Designing a minibinder against the endonuclease YncB

This site on endonuclease YncB, a thermonuclease-family protein from Rhodospirillaceae, posed a problem of mixed chemistry: leucine, isoleucine and proline side chains lay among glutamates and arginines. A binder had to cover nonpolar surface while accommodating charged groups that are costly to strip of water.

Target sequence: MGPRPDTAVPAGSEPERRPARDAVRAVGCAVLLLVGGSATPAQADAAGSACIEDGDTLHIDGRRAYGKCRGGQEVVLYGIDAPELEQTCLHDAREWPCGLQAASTLLRLTLDRTVTCEGNSWNRDGALIAVCHVDDVELNHTMVRLGLAVSDGTRYAREEGAARAEHAGMWIGTFERPAEWRAAH

Starting binder: DEFEEVISLAIFLLQLPVDKKYKSAVEKVIEKIKELLEKEDNPKKIKLLKEALKLIEEKYEKNNQ

Predicted structure:
């Protein structure tokens, strides 16, 4: 187990590859990336660091000031509804802070990472309604799969079903769905 | 990892303004920290949990309700 699992093997092939093949690969990759890039790069309508407002709302390139996220692009995670920050849920008749836990989990997934969000609609307040990722991890899907948000509509119904079957997050017990909780409070 | 989960919860809570509407949720966070402290045996984690608990309690004590 050397410090380097050196195949030492490439010695003979490296010189041959470097001069010509690297140049051809660089050109070929640039062409393919440009074509694929025209179709796929920057599908994000917002990208940057995230300031977390709650379990389904964040500000790309926002900053926290006076306890609130300010500036940047407000983003609401498409197709999910997380408990409100002050909302608690029940497990065996004991309350637990599911709203704060949803928000803190989204913070943990995004902290010191670039968040990329893609969406093509905005609400009246100018928030982008989007699907967001950190690398290959989709945030919307993850929040529902962990039981820290419910599906709003049908997009994440399968993930919600899985979270419910595993008693994940809020599904460990009982809770008001966030929309109902908002209406009553 | 339960420690990371609880510490993240504490960090997020410390970023919020003090507001009576969060009182019940804040009390539950304090309970989670105390419960983890009862079973945690790593001295560095214990120290961080105690510091988080102190900061949260001071924040809500100073604002008197």
């Amino acid at each position: 187990m050397g410090p380097r699992p050196d195949t030492a093997v490439p010695a003979g092939s490296e010189p041959e590859r470097r001069p010509a093949r690297d140049a051809v690969r660089a050109v070929g990759c640039a062409v393919l990336l440009l074509v694929g890039g025209s179709a796929t790069p920057a599908q994000a309508d917002a990208a940057g660091s995230a300031c977390i407002e709650d379990g389904d709302t964040l500000h790309i390139d926002g900053r926290r000031a006076y306890g609130k996220c300010r500036g940047g692009q407000e983003v609401v995670l498409y197709g999910i509804d997380a408990p409100e920050l002050e909302q608690t849920c029940l497990h065996d008749a004991r309350e637990w802070p599911c709203g704060l836990q949803a928000a803190s989990t989204l913070l943990r997934l995004t902290l010191d990472r670039t968040v990329t969000c893609e969406g093509n609609s905005w609400n009246r307040d100018g928030a982008l309604i989007a699907v967001c990722h950190v690398d290959d991890v989709e945030l919307n899907h993850t929040m529902v799969r962990l039981g820290l948000a419910v599906s709003d509509g049908t997009r994440y119904a399968r993930e919600e079903g899985a979270a419910r079957a595993e008693h994940a997050g809020m599904w460990i017990g009982t809770f008001e769905r966030p929309a109902e909780w908002r209406a009553a409070h | 990892d339960e420690f990371e989960e609880v510490i993240s919860l504490a960090i997020f809570l410390l970023q919020l303004p003090v507001d009576k509407k969060y009182k019940s949720a804040v009390e539950k966070v304090i309970e989670k920290i105390k419960e983890l402290l009862e079973k945690e045996d790593n001295p560095k984690k214990i120290k961080l949990l105690k510091e988080a608990l102190k900061l949260i309690e001071e924040k809500y004590e100073k604002n008197n309700q």

The 65-residue binder faced the site with two helices and their connecting loop. Every structure and verdict on binding here came from computation, with no experimental measurement behind it. Each mutant was made from, and compared with, the template, meaning the best design up to that point.

1. Phenylalanine 12 went to isoleucine and lysine 28 to glutamate. From the first helix, Phe12 had contacted the target's Ile52, Leu85, Leu100, Ala103, Ser104 and Leu107; from the second, Lys28 had lain against its Glu95, Trp96 and Pro97. The mutant was far inferior by the score. It could not be placed reliably on the target. Lost nonpolar contact or repulsion from target Glu95 may have contributed, but the substitutions were not separated.

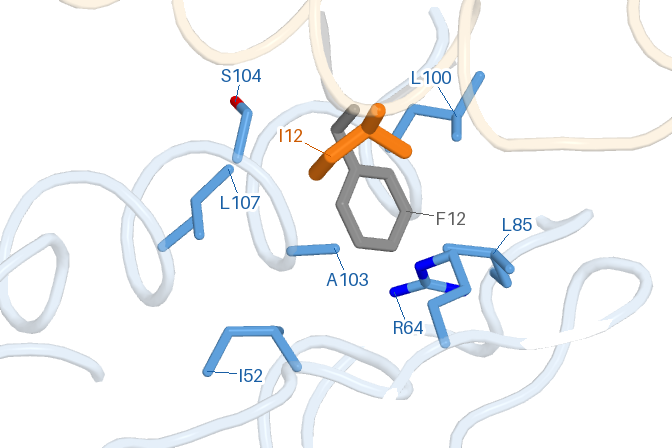
Phenylalanine 12 to isoleucine, with the old side chain gray, the new one orange, and target residues including Ile52, Leu85 and Leu100 blue. Dashes in these pictures mark polar contacts in a single prediction; the discussion ignores those that don't recur across predictions.

2. Glutamate 5 and leucine 9, both in the first helix, went to methionine. Glu5 had grazed target Gln101 and Arg108, while Leu9 had rested on target Leu100, Gln101 and Ser104. This pair scored as superior and became the template. Met5 settled against target Gln101 and Met9 covered target Pro97, Leu100 and Gln101, although binder Lys21 left target Glu86. Flexible nonpolar chains probably fitted this surface better, though neither could be credited alone.

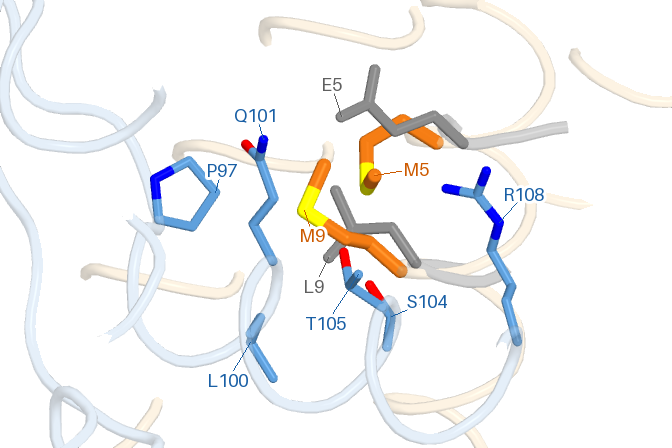
Glutamate 5 and leucine 9 to methionine, near target Pro97, Leu100 and Gln101.

3. In the second helix, serine 24 went to threonine and glutamate 35 to tryptophan. Ser24 had hydrogen-bonded to target Glu95, and Glu35 had formed a salt bridge with target Arg94. The score was essentially unchanged. Thr24 only brushed target Thr88 and Glu95, and Trp35 found no lasting partner, suggesting that the original polar links added little.

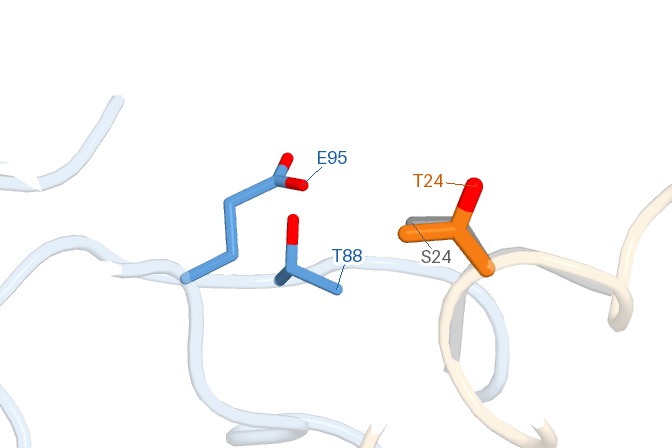
Serine 24 to threonine, beside target Thr88 and Glu95.

4. Serine 8, which sat in the first helix against target Arg108, went to alanine. Mutant and template scored about level. Ala8 kept that contact while the binder shifted position, so the hydroxyl appeared dispensable.

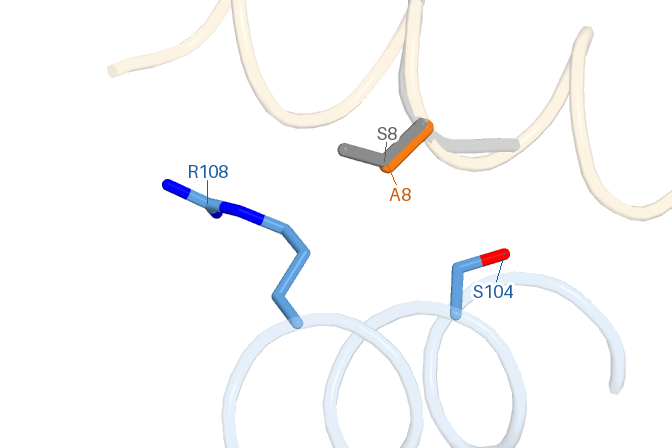
Serine 8 to alanine, with target Ser104 and Arg108.

5. Lysine 21, early in the second helix and close to the like-charged target Lys68, went to aspartate. By the score, this was inferior. Asp21 lay near target Glu86, and repulsion between the carboxylates was the likely cost.

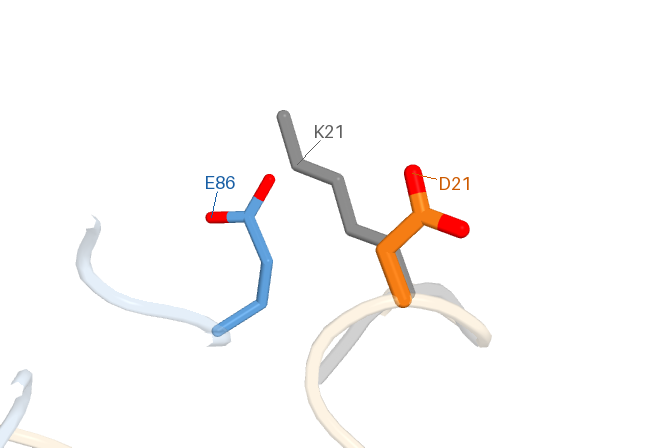
Lysine 21 to aspartate, near target Glu86.

6. Lysine 23, a second-helix residue with no persistent target contact, went to methionine. The result was comparable to the template. Met23 also stayed out of the interface, where its nonpolar chain presumably had nothing to cover.

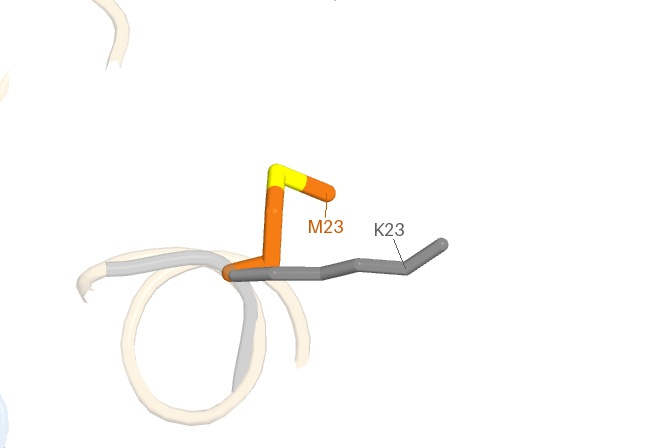
Lysine 23 to methionine, with no target residue close enough to draw.

7. Lysine 28, then lying against target Glu95 and Pro97, went to arginine. The score hardly moved. Arg28 kept the Pro97 contact and formed a salt bridge with Glu95, but approached the positive target Arg94. Binder Glu31 paired with that arginine and binder Lys21 regained target Glu86, while binder Met9 and Val29 lost target Pro97 and binder Ala25 lost target Leu100. Polar gains and nonpolar losses may have cancelled.

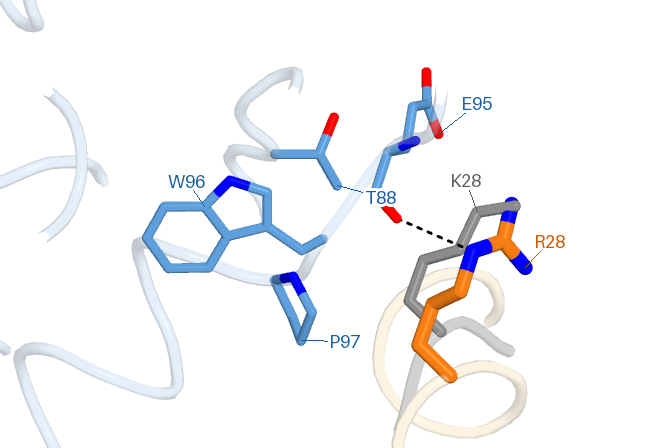
Lysine 28 to arginine, beside target Glu95, Trp96 and Pro97.

8. Leucine 13 of the first helix, in marginal contact with target Leu100, went to phenylalanine. This mutant scored as inferior. Phe13 held no steady contact with the target; perhaps the rigid ring fitted poorly, but the contacts alone did not explain the decline.

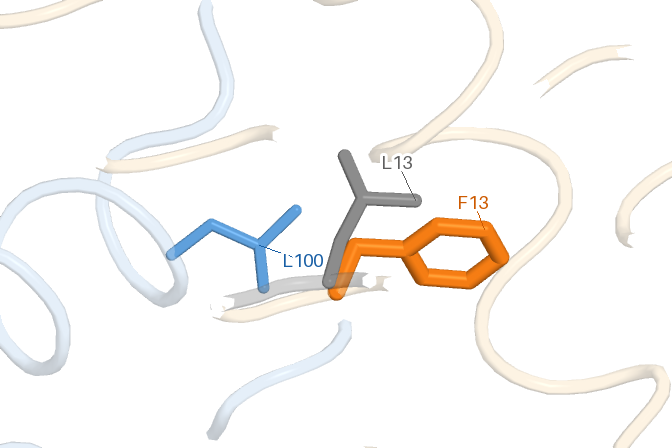
Leucine 13 to phenylalanine, near target Leu100.

9. Serine 8, still against target Arg108, went to tyrosine. The outcome was roughly a tie. Tyr8 reached target Leu107 as well as Arg108, and binder Glu4 and Lys21 met target Arg108 and Glu86, respectively. However, binder Met9 and Val29 came off target Pro97, and binder Ala25 off target Leu100. The larger residue seemed merely to redistribute contact.

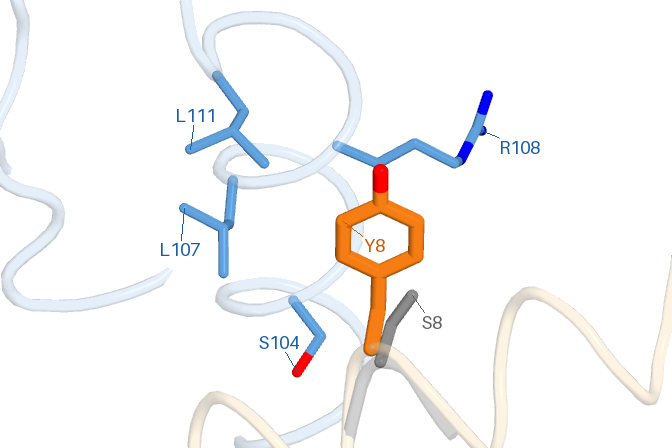
Serine 8 to tyrosine, with target Ser104, Leu107, Arg108 and Leu111.

10. Proline 17, in the connecting loop and resting on target Gly67, went to lysine. The substitution was superior by the score and was carried forward. Lys17 only skimmed target Tyr66 and Gly67, and binder Phe12 lost target Leu107, so the contacts offered no clear explanation. Relief of proline's backbone constraint was one possibility.

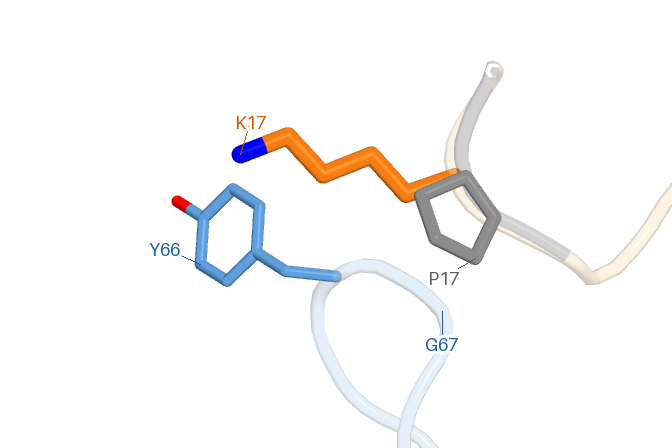
Proline 17 to lysine, beside target Tyr66 and Gly67.

11. Alanine 25, in the second helix and just within reach of target Thr88 and Pro97, went to lysine. A far inferior score followed. Lys25 hydrogen-bonded to the backbone of target Glu86 and pressed against that residue and Pro97. Binder Ser8 and Phe12 gained target Ser104, and Phe12 regained target Leu107, but binder Ser8, Met9 and Gln15 lost target Arg108, Pro97 and Arg64, respectively. Accommodating the long charged chain probably disturbed the fit more than a hydrogen bond could repay.

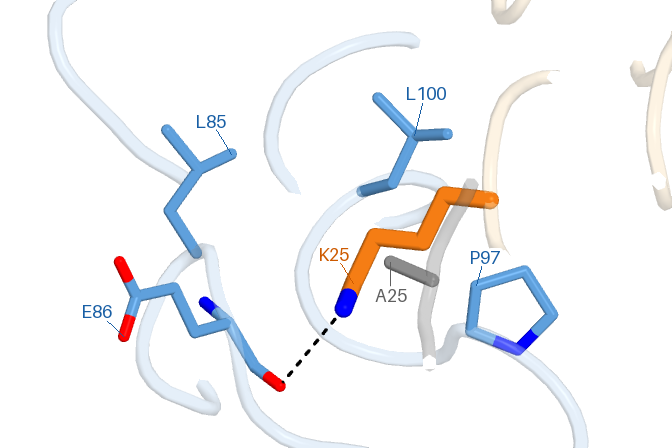
Alanine 25 to lysine, among target Leu85, Glu86, Pro97 and Leu100.

12. Phenylalanine 12 went to histidine and lysine 21 to asparagine. Phe12 had touched target Ile52, Leu85, Leu100 and Ala103, and Lys21 had touched target Glu86. The score marked this mutant as far inferior, and no dependable bound arrangement emerged. A polar imidazole plausibly suited the hydrophobic patch badly, although Asn21 may have shared the blame.

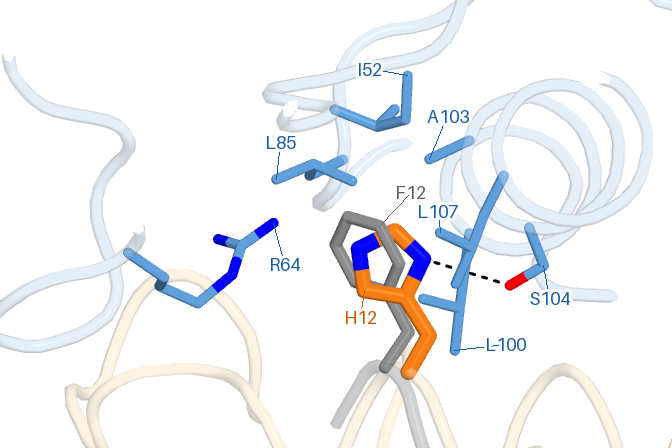
Phenylalanine 12 to histidine, with target residues including Ile52, Leu85, Leu100 and Ala103.

13. Lysine 28, still alongside target Glu95 and Pro97, went to tyrosine. Superior by the score, this mutant became the template. Tyr28 lay against target Trp96 and Pro97. Binder Ala25 took up contact with Pro97 as binder Met9 released it, binder Phe12 recovered target Leu107, and binder Ser24 lost its hydrogen bond to target Glu95. An aromatic face likely matched the tryptophan and proline better than lysine or arginine had.

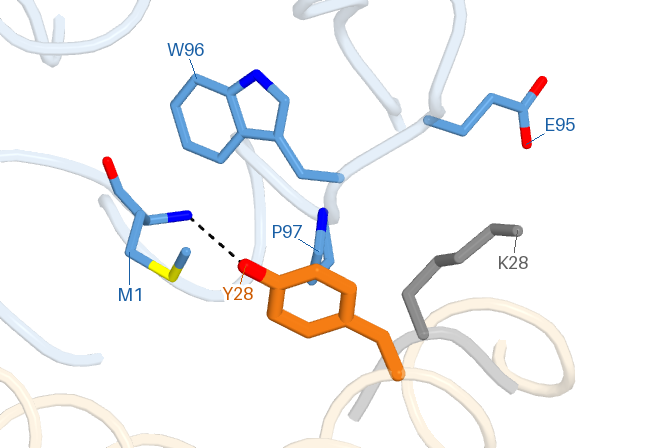
Lysine 28 to tyrosine, beside target Glu95, Trp96 and Pro97.

14. Phenylalanine 12 went to isoleucine and lysine 17 to arginine. Phe12 had spanned the target patch from Ile52 and Leu85 to Leu107, while Lys17 had lightly touched target Tyr66 and Gly67. The pair scored on a par with the template. Ile12 retained only target Leu100, Ser104 and Leu107, but Arg17 leaned on target Tyr66, binder Ser8 and Met9 gained Ser104, and binder Ile11 gained Leu107. These additions may have offset the smaller side chain. Isoleucine was thus tolerated here, unlike in the first mutant, which had a different template and carried Glu28.

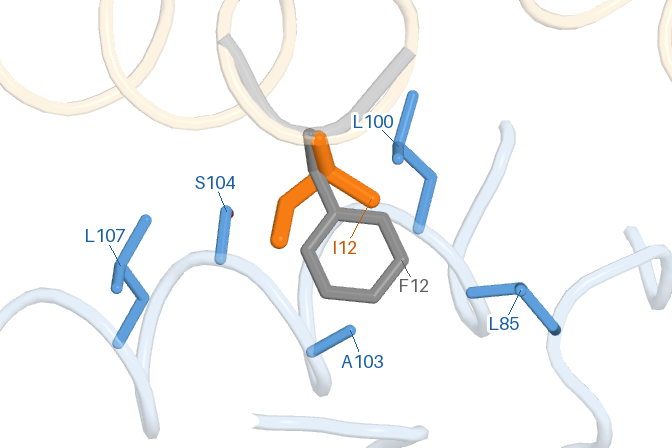
Phenylalanine 12 to isoleucine, with the old binder overlaid on the new pose, near target Leu100, Ser104 and Leu107.

15. Lysine 21, in contact with target Glu86, went to arginine. No real difference appeared in the score. Arg21 formed a salt bridge with that glutamate, so either positive residue seemed acceptable where aspartate had been penalized.

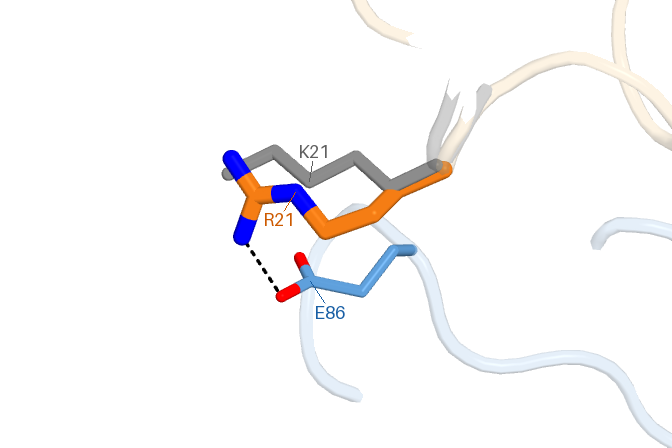
Lysine 21 to arginine, near target Glu86.

16. Methionine 5, which rested on target Gln101, went to glutamine. The mutant was about equivalent by the score. Gln5 made only glancing contact with target Gln101 and Ser104, and binder Ser8 picked up the latter. This hinted, without proving, that Met9 had mattered more in the second mutant.

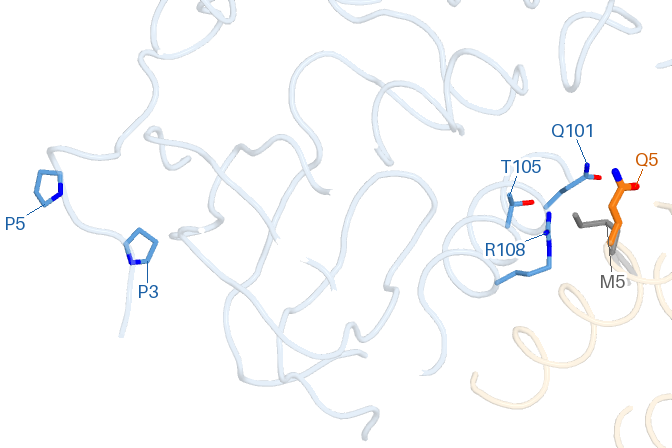
Methionine 5 to glutamine, with target residues including Gln101, Thr105 and Arg108.

17. Glutamine 15 and tyrosine 28 both went to phenylalanine. Gln15, in the first helix, had hydrogen-bonded to target Arg64, and Tyr28 had covered target Trp96 and Pro97. The score stayed about where it was. Phe15 lay against target Arg64 and Leu107, possibly trading the hydrogen bond for nonpolar contact. Phe28 kept tyrosine's partners, suggesting that the ring mattered more than the hydroxyl.

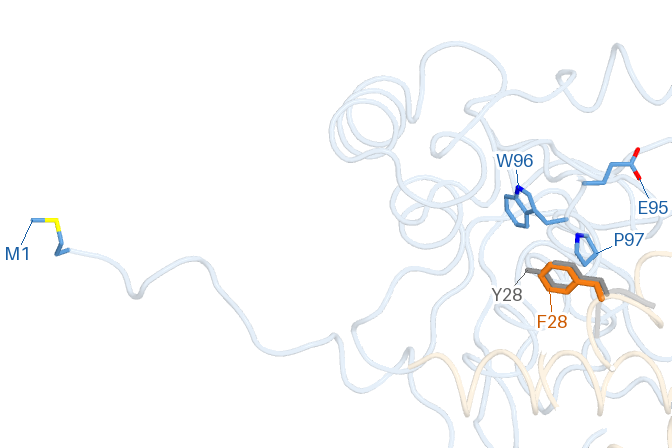
Tyrosine 28 to phenylalanine, beside target Trp96 and Pro97.

18. Valine 18, a loop residue without a stable target partner, went to proline. It was neither superior nor inferior by the score. Pro18 likewise made no lasting contact, and the loop apparently tolerated stiffening here.

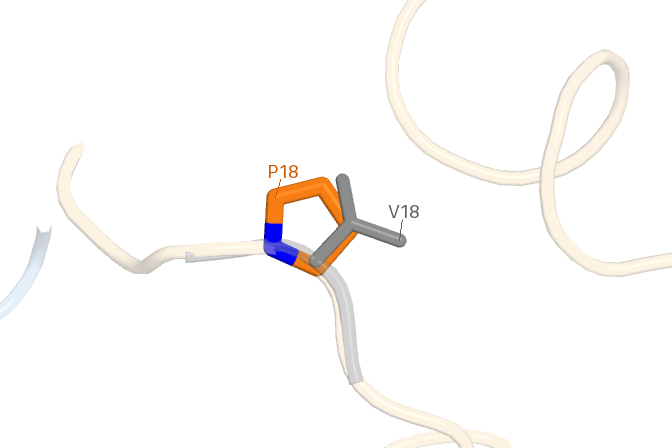
Valine 18 to proline, with no target residue near enough to show.

The best design overall was mutant 13, which was far superior to the start by the score and had a confidently predicted interface. It combined glutamate 5 to methionine, leucine 9 to methionine, proline 17 to lysine and lysine 28 to tyrosine.

Final binder: DEFEMVISMAIFLLQLKVDKKYKSAVEYVIEKIKELLEKEDNPKKIKLLKEALKLIEEKYEKNNQ

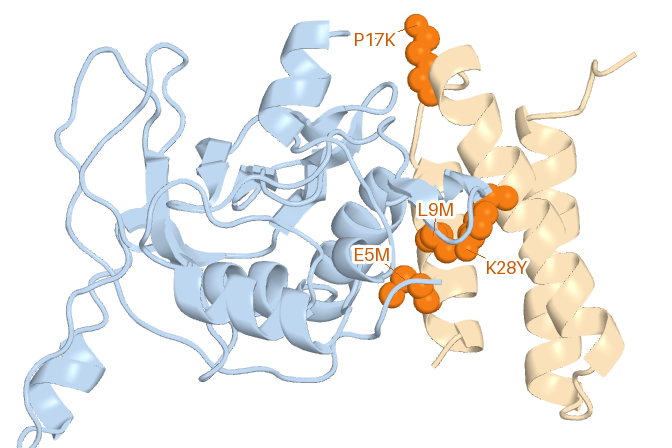
The final complex, with the target pale blue, the binder pale orange and the side chains that differ from the start as orange spheres.

The predictions favored a binder that covered two nonpolar areas. Binder position 12 called for a hydrophobic side chain on the target patch around Leu85, Leu100 and Leu107; phenylalanine reached furthest, and isoleucine held level only in a later template together with Arg17. Binder Met9, Leu13, Leu16 and Tyr22 added contacts to that patch. Binder position 28 did best with an aromatic ring against target Trp96 and Pro97, with a small alanine nearby at binder position 25.

At the rim, the predictions favored lysine or arginine at binder position 21, facing target Glu86, and lysine over proline at 17. Binder Glu4 and Gln15 made polar links to target Arg108 and Arg64, though position 15, like 5 and 8, accepted other chemistry, and extra salt bridges brought no clear gain. The binder choices to avoid were aspartate at 21, a long charged chain at 25 and phenylalanine at 13. Histidine at 12 and glutamate at 28 were also suspect, although each was tested only alongside another substitution.